# Reshaping a minibinder for a CGNR zinc finger protein

The target is a zinc finger CGNR domain-containing protein from Actinomycetes, possibly just one domain of it: MDLLLDLLNSRPLVDGTERDALRDPTSGRRWARGHGGDGDPEELAALRRARDALTRVARGDADPGVALAPLLDGVRRTPEFTDGRLTWRTVTPPHARLAVEAVLAWAAVEEQLPGRLRPCANDACRLFLLDRSRANRARWCSMAVCGNRAKARRHYERTR

The starting design is a 79-residue minibinder: HHDNEFSDAEIAQFKAMMNHYFRAAREAFAAAEAGGEDADELEELAQQYLRRGRYYLYLYKNFSPDFEPPQDDTYLRYL

Predicted complex (target, then binder):
Amino acid sequence: MDLLLDLLNSRPLVDGTERDALRDPTSGRRWARGHGGDGDPEELAALRRARDALTRVARGDADPGVALAPLLDGVRRTPEFTDGRLTWRTVTPPHARLAVEAVLAWAAVEEQLPGRLRPCANDACRLFLLDRSRANRARWCSMAVCGNRAKARRHYERTR
Amino acid sequence: HHDNEFSDAEIAQFKAMMNHYFRAAREAFAAAEAGGEDADELEELAQQYLRRGRYYLYLYKNFSPDFEPPQDDTYLRYL
Repeated sequence: MDLLLDLLNSRPLVDGTERDALRDPTSGRRWARGHGGDGDPEELAALRRARDALTRVARGDADPGVALAPLLDGVRRTPEFTDGRLTWRTVTPPHARLAVEAVLAWAAVEEQLPGRLRPCANDACRLFLLDRSRANRARWCSMAVCGNRAKARRHYERTR
Repeated sequence: HHDNEFSDAEIAQFKAMMNHYFRAAREAFAAAEAGGEDADELEELAQQYLRRGRYYLYLYKNFSPDFEPPQDDTYLRYL
């Protein structure tokens, strides 16, 4: 389950209206529990703050060190032995685990796939993508390429 | 004002469109793999279908009370 992209894409535009899965307690609790959280109000508030900061960073509107570092206040890594194996546990402030995991996931993506996390090129879309294509030129938009879809759909249907 | 809710019919439509586009993407990737002069064009089309499938995936996943993963698992290669 991709926590980072799911969080960034948790408020899509639908017919010009932002539909925010984290806004209402019922939908927010369902969302958080689907990602291994508890769904309490403090957790949802932390998730919304992380989403806002990550959105600004992914759009190039904020410096990562300024926008994201406060979300990591109080975060520590603690070594542990489990069944004779050394593992590392991330210790977070109460209710912040999912939000911190999303920020850490962003850091891993930027290290492994630099420049590949981008907003959809259609400003009305509001979704984010992680471009794994070889050309690194995905400019994604849900409906902006209707002509190509129509042409390709007719071609594909004839060859099936 | 309950703009953050979708009817059962709307959620079912999001699921149907998600499955449609992921299936179309798999078929377009398969057609591209078969080769021929259209292979690059078909791969581009497959990528477009995959991205449309992701749009409906997020609508369905975000707002469905009973999320069921897509019927076609090709999208997992590209998440």

The site includes the target's helical residues D6, N9, R30 and W31, a loop running from S10 to D24, and a patch around L127 and W140. The binder meets it mainly with its second helix and its N-terminal loop.

Each mutant is compared with the parent sequence, meaning the best design so far. All structures and outcomes come from computed predictions, not measurements.

## Y58->R

How would a binder carrying Y58->R fare?

Result: Likely far worse than the parent sequence. Y58, on the binder's second helix, rests against target D6 and N9. Arginine could in principle pair with D6, yet the mutant has no reliable placement, which suggests the ring matters.

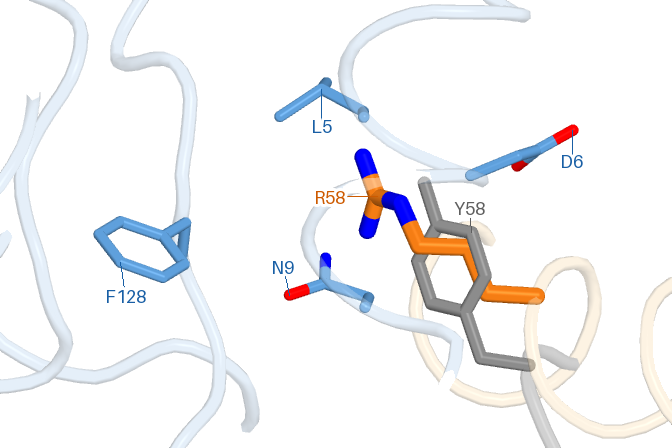
Y58->R near target D6 and N9, with the old side chain gray, the new one orange and target residues blue. Dashes in these pictures mark polar contacts in a single prediction; the description keeps to bonds found in a majority of the models.

## D38->Y + K61->N + F63->Q

What do these swaps do to binding?

Result: They are predicted to impair it severely. Binder K61 forms a salt bridge with target D6, F63 lies against target P12 and R19 to A21, and D38 only grazes target H155. The mutant finds no convincing fit, plausibly from losing both charge and ring, though no swap is isolated.

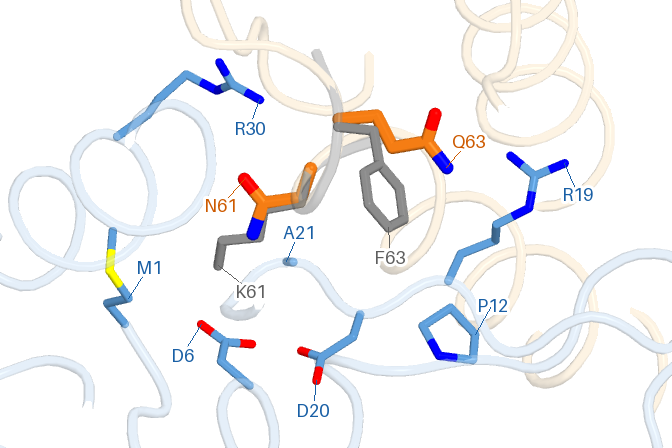
F63->Q and K61->N overlaid on the earlier pose, near target D6, P12 and R19 to A21.

## D3->S + F6->W + Y78->D

Does this mutant lose or gain affinity?

Result: It loses a great deal of predicted affinity. Binder D3 hydrogen-bonds through its backbone to target R19, F6 leans on target V14 and R19, and Y78 has no lasting contact. The mutant's position is uncertain. Tryptophan may crowd the loop, but any of the swaps could contribute.

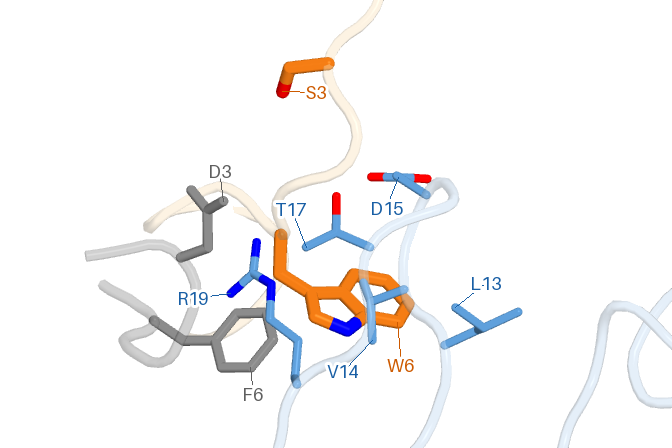
F6->W and D3->S overlaid on the earlier pose, near target V14 and R19.

## R52->L

What happens to affinity with R52->L?

Result: Predicted affinity falls sharply, and the binder no longer docks reliably. R52, on its second helix, only brushes target S142, so the contacts do not explain the loss.

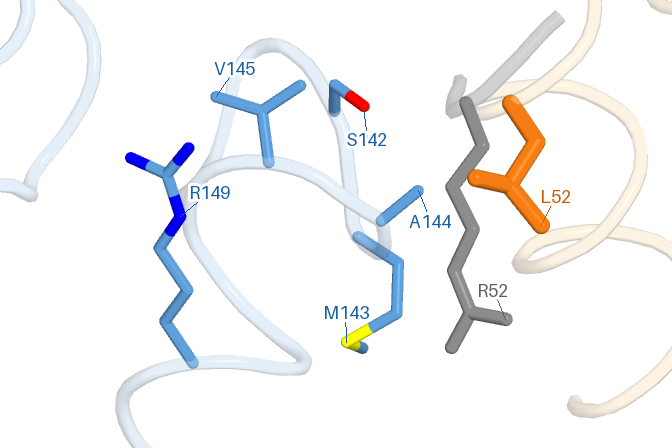
R52->L near target S142 to V145 and R149.

## N62->L

How would the binder fare with N62->L?

Result: Likely far worse. Binder N62 sits against target A21 and hydrogen-bonds to target W31 and the N9 backbone. Leucine is similar in size, but its side chain cannot make these bonds, which may be why no dependable fit emerges.

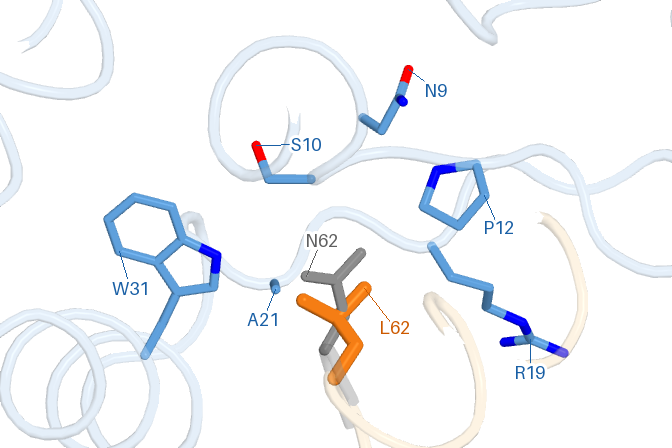
N62->L near target N9, A21 and W31.

## K61->L

What does K61->L do to binding?

Result: It is predicted to impair binding. Binder K61 both lies against target D6 and pairs with its negative charge. Leucine leaves the binder's placement uncertain, probably because it cannot replace that salt bridge.

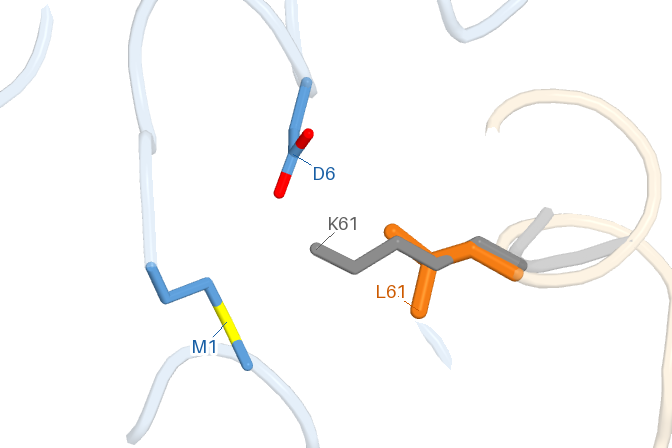
K61->L overlaid on the earlier pose, near target M1 and D6.

## L45->R

Does the L45->R mutant lose or gain affinity?

Result: It gains predicted affinity and becomes the parent sequence. The binder shifts on the target, but neither residue at this second-helix position makes a steady contact, so the cause is unclear.

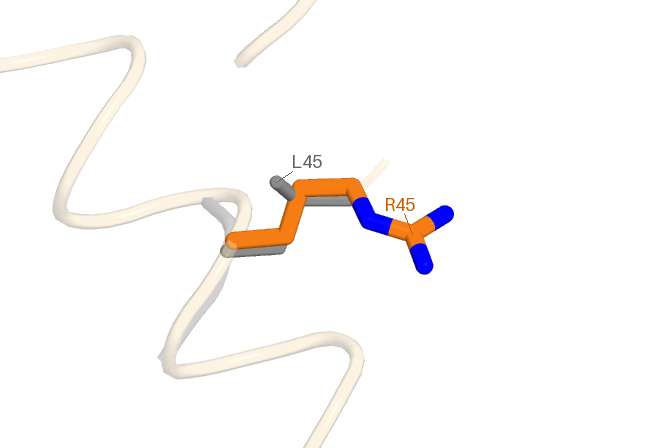
L45->R with the old binder overlaid on the new pose and no target residue close enough to draw.

## R51->H + R77->M + L79->V

What happens to affinity when these swaps come together?

Result: Predicted affinity rises, and all three are carried forward. Binder position 51 gives up its contact and hydrogen bond with target V145. In the shifted pose, binder M77 bonds backbone to backbone with target S133, which arginine only skimmed. Position 79 trades contact with target L5 for a backbone hydrogen bond to target R132. A better-seated C-terminus may explain the gain, though no single swap can be credited.

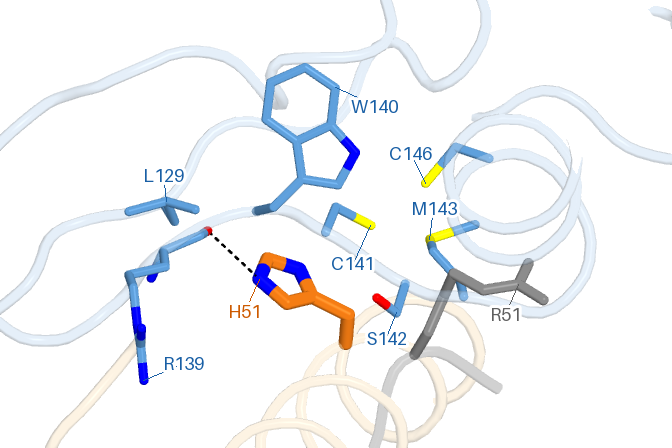
R51->H near target L129, W140 and M143.

## N4->G + F63->L + Y78->W

How would a binder with these swaps compare?

Result: Likely far worse than the parent sequence. Binder N4 bonds to the target's D20 backbone, F63 covers target R19 to A21, and Y78 lightly meets the region around target D131. The mutant has no trustworthy placement. Losing the amide or the phenyl ring could loosen the grip on the loop, but the effects cannot be separated.

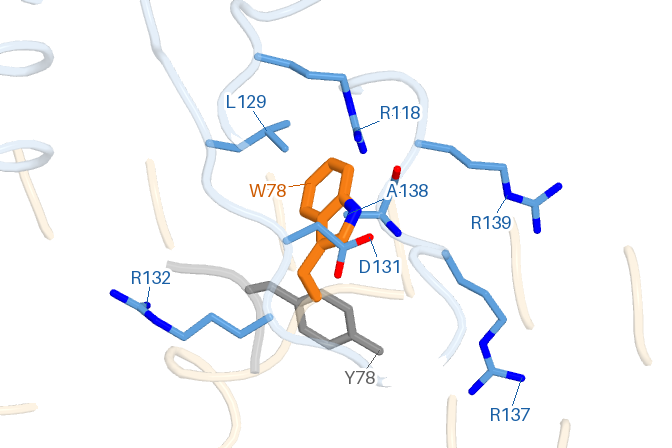
Y78->W overlaid on the earlier pose, near target D131, R132 and A138.

## N62->Y

What does N62->Y do to binding?

Result: It greatly impairs modelled binding. Tyrosine bonds to target D6 and touches W31, but asparagine's hydrogen bonds to target N9 and W31 disappear. The binder shifts, and its K61 stops resting on D6. New contacts elsewhere apparently cannot make up for that polar fit.

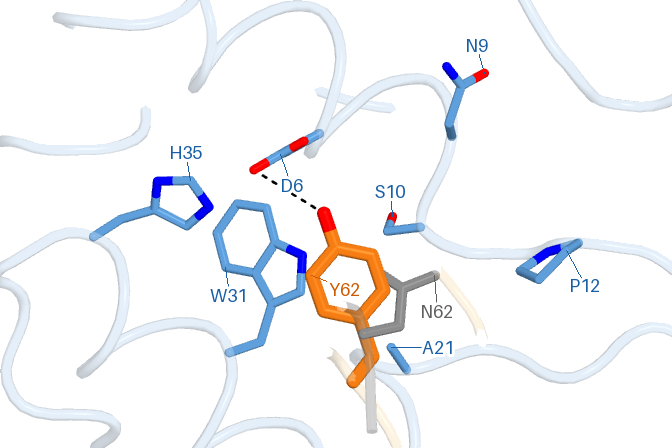
N62->Y near target D6, N9, A21 and W31.

## D3->H

Does D3->H cost or add affinity?

Result: Neither, by prediction, so the parent sequence stays. Binder position 3 loses its backbone bond to target R19 and just reaches target D24. Binder E5 settles against R19, perhaps compensating.

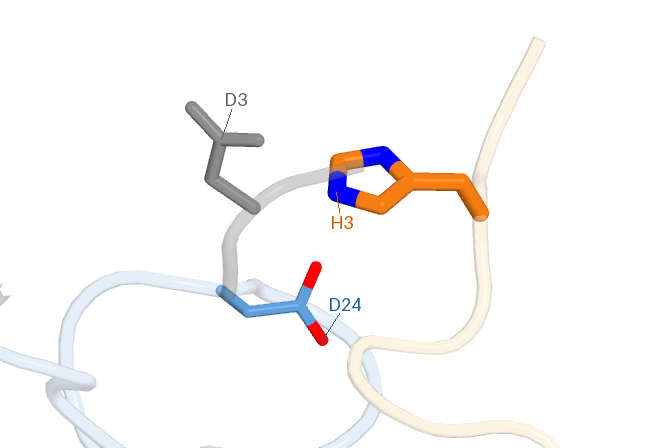
D3->H near target D24, with the old binder overlaid on the new pose.

## R52->Q + N62->L + L76->R

What happens to affinity with this combination?

Result: Computed affinity falls. Binder Q52 gains contact with target V145, while position 76 loses a faint one with target R132. Binder L62 nestles against target S10, P12 and A21 without bonding to N9 or W31, and K61 slips off target D6. That echoes the earlier N62->L loss, although the other swaps may contribute.

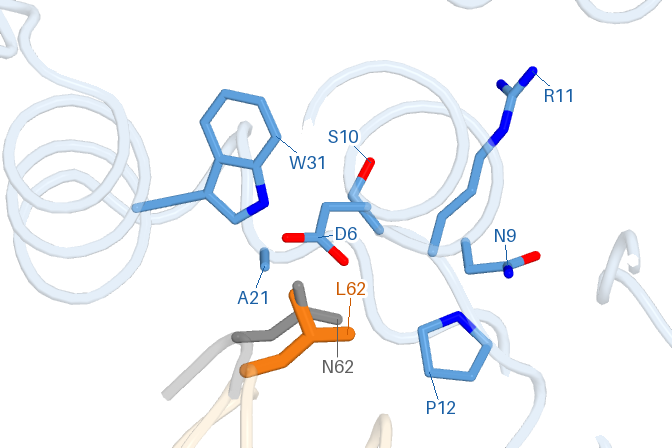
N62->L near target N9, S10, P12, A21 and W31.

## R52->A

How would the binder fare with R52->A?

Result: Likely on par with the parent sequence, which is retained. Binder R52 has no stable contact here, and alanine only grazes target S142, A144 and V145. Arginine thus seems dispensable in this parent, leaving the earlier leucine result unexplained.

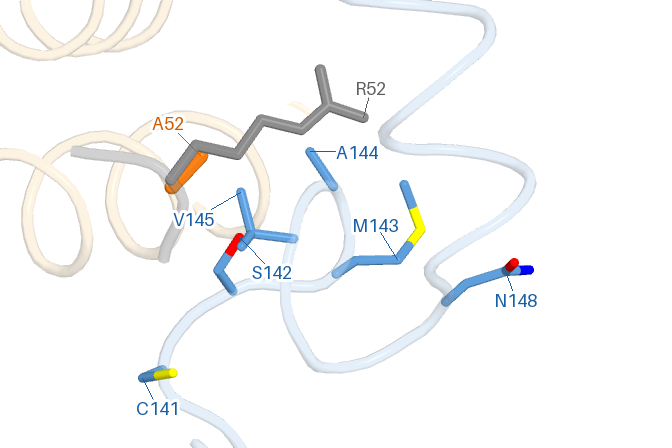
R52->A near target S142, A144 and V145.

## Y55->H + Y58->F + M77->V

What does this trio do to binding?

Result: It is expected to impair binding severely. Binder Y55 hydrogen-bonds to the target's L13 backbone, Y58 to target N9, and M77's backbone to target S133. The mutant cannot be placed with confidence. Histidine's shorter reach and phenylalanine's missing hydroxyl are plausible causes, neither tested alone.

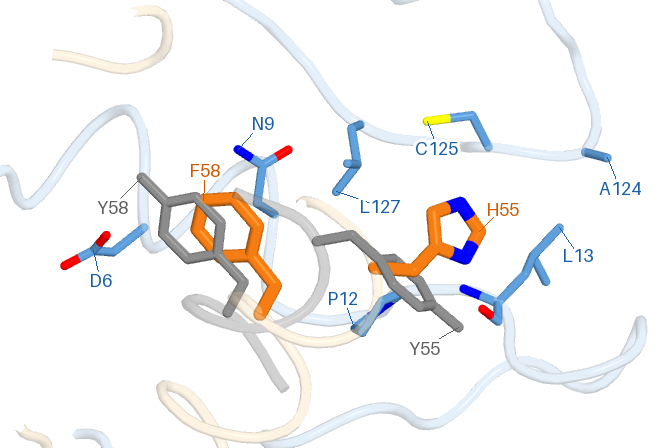
Y58->F and Y55->H near target N9, L13 and L127.

## N62->M

Does the N62->M mutant lose or gain affinity?

Result: It loses heavily in predicted affinity. Methionine fits against target D6, S10, A21 and W31 but lacks the bonds to N9 and W31. As with leucine and tyrosine, filling the space seems no substitute for asparagine's amide.

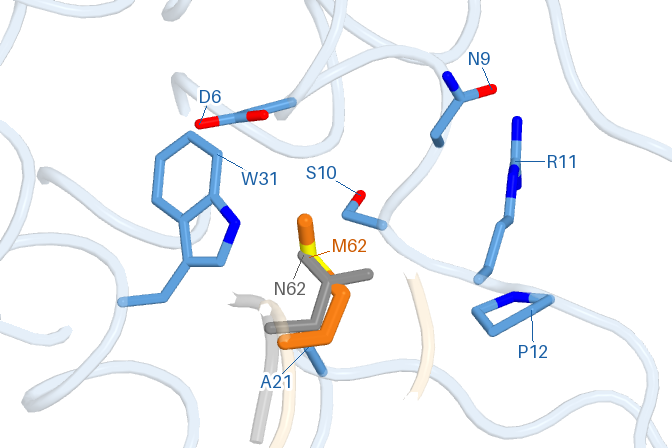
N62->M near target D6, N9, S10, A21 and W31.

## V79->A

What happens to affinity with V79->A?

Result: Predicted affinity holds steady, and valine stays. The binder's last residue exchanges its backbone bond to target R132 for glancing contacts with target L129 to D131 and A138, suggesting this end has some freedom.

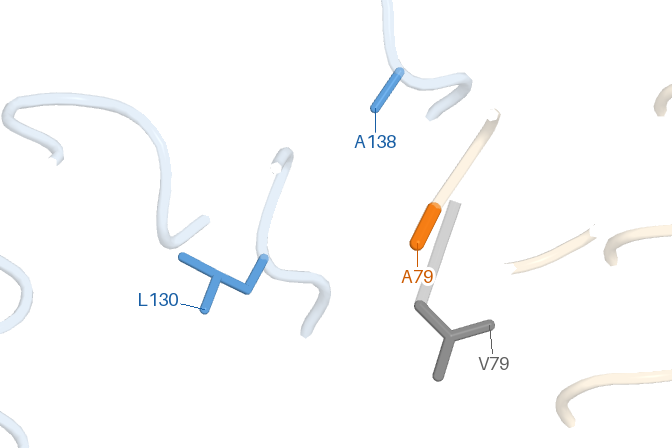
V79->A near target L130 and A138, with the old binder overlaid on the new pose.

## F6->Y + E41->I + Q47->E

How would this mutant fare against the target?

Result: Likely far worse than the parent sequence. Binder E47 gains a salt bridge with target R139, while position 41 still lacks steady contact. However, binder Y6 only skims target R19, where phenylalanine sat snugly, and Y55 loses its bond to target L13. These losses may outweigh the new charge pair.

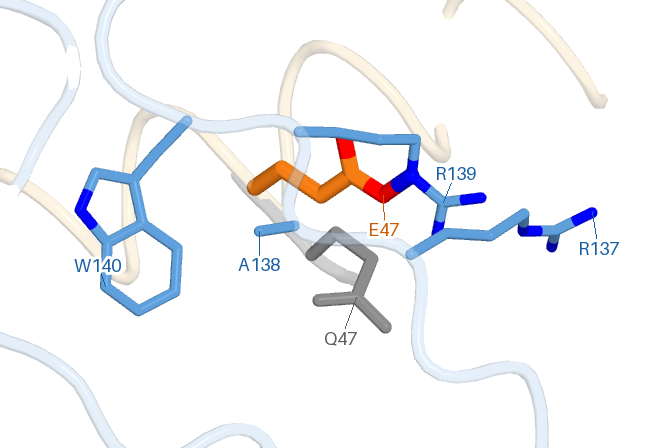
Q47->E near target R139 and W140.

## D3->H + S64->G + P69->D

What do these loop swaps do to binding?

Result: They impair modelled binding. Binder position 3 loses its bond to target R19, G64 gains a backbone bond to target R30, and position 69 makes no steady contact either way. Since D3->H alone is neutral, added flexibility from gaining glycine and losing proline is a possible cause.

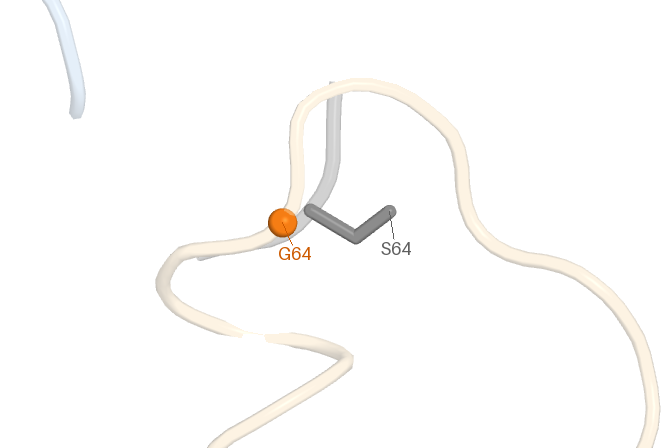
S64->G, with no target residue close enough to draw.

## R54->I

Does R54->I lower or raise affinity?

Result: It brings a large predicted gain and is kept. Binder R54 lies against target L129, whereas isoleucine meets target W140, whose indole ring plausibly suits a branched, nonpolar neighbor. The pose also shifts: binder M77 settles against target R132 and S133, and Y78 bonds backbone to backbone with target L130.

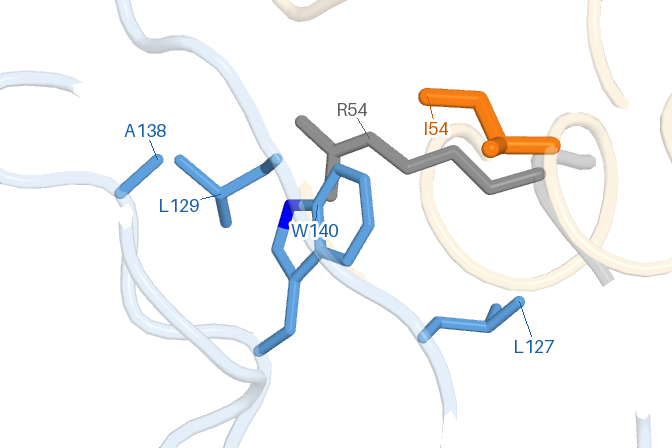
R54->I near target L127, L129, A138 and W140.

## What this target wants from a binder

The best design carries L45->R + R51->H + R54->I + R77->M + L79->V and is predicted to bind far better than the start.

Its sequence is: HHDNEFSDAEIAQFKAMMNHYFRAAREAFAAAEAGGEDADELEERAQQYLHRGIYYLYLYKNFSPDFEPPQDDTYLMYV

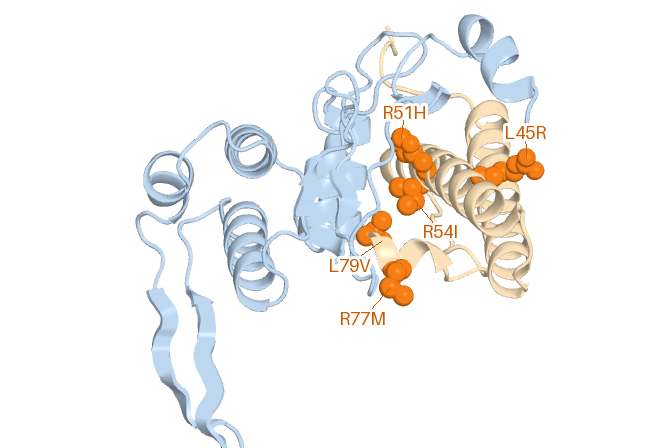
The final complex, with the target pale blue, the binder pale orange and side chains that differ from the start as orange spheres.

The predictions favor an interface built on the binder's second helix. Position 62 wants asparagine, bonding to target N9 and W31. Position 61 wants a positive charge beside target D6, and position 58 prefers tyrosine to arginine against target D6 and N9. At position 54, nonpolar isoleucine beside target W140 does much better than arginine. Binder Y55 and F63 also look worth keeping as aromatics along the target's loop, though they are only changed alongside other residues.

The binder's ends add backbone hydrogen bonds, from residues 3 to 5 to target R19 and D20, and from residues 77 to 79 to target L130 and R132. Positions 3 and 79 show some tolerance, while arginine at 45 helps for no visible reason.

The predictions argue against hydrophobic or bulky replacements for binder N62, against removing the charge at K61, and against accepting a new contact at the expense of established hydrogen bonds.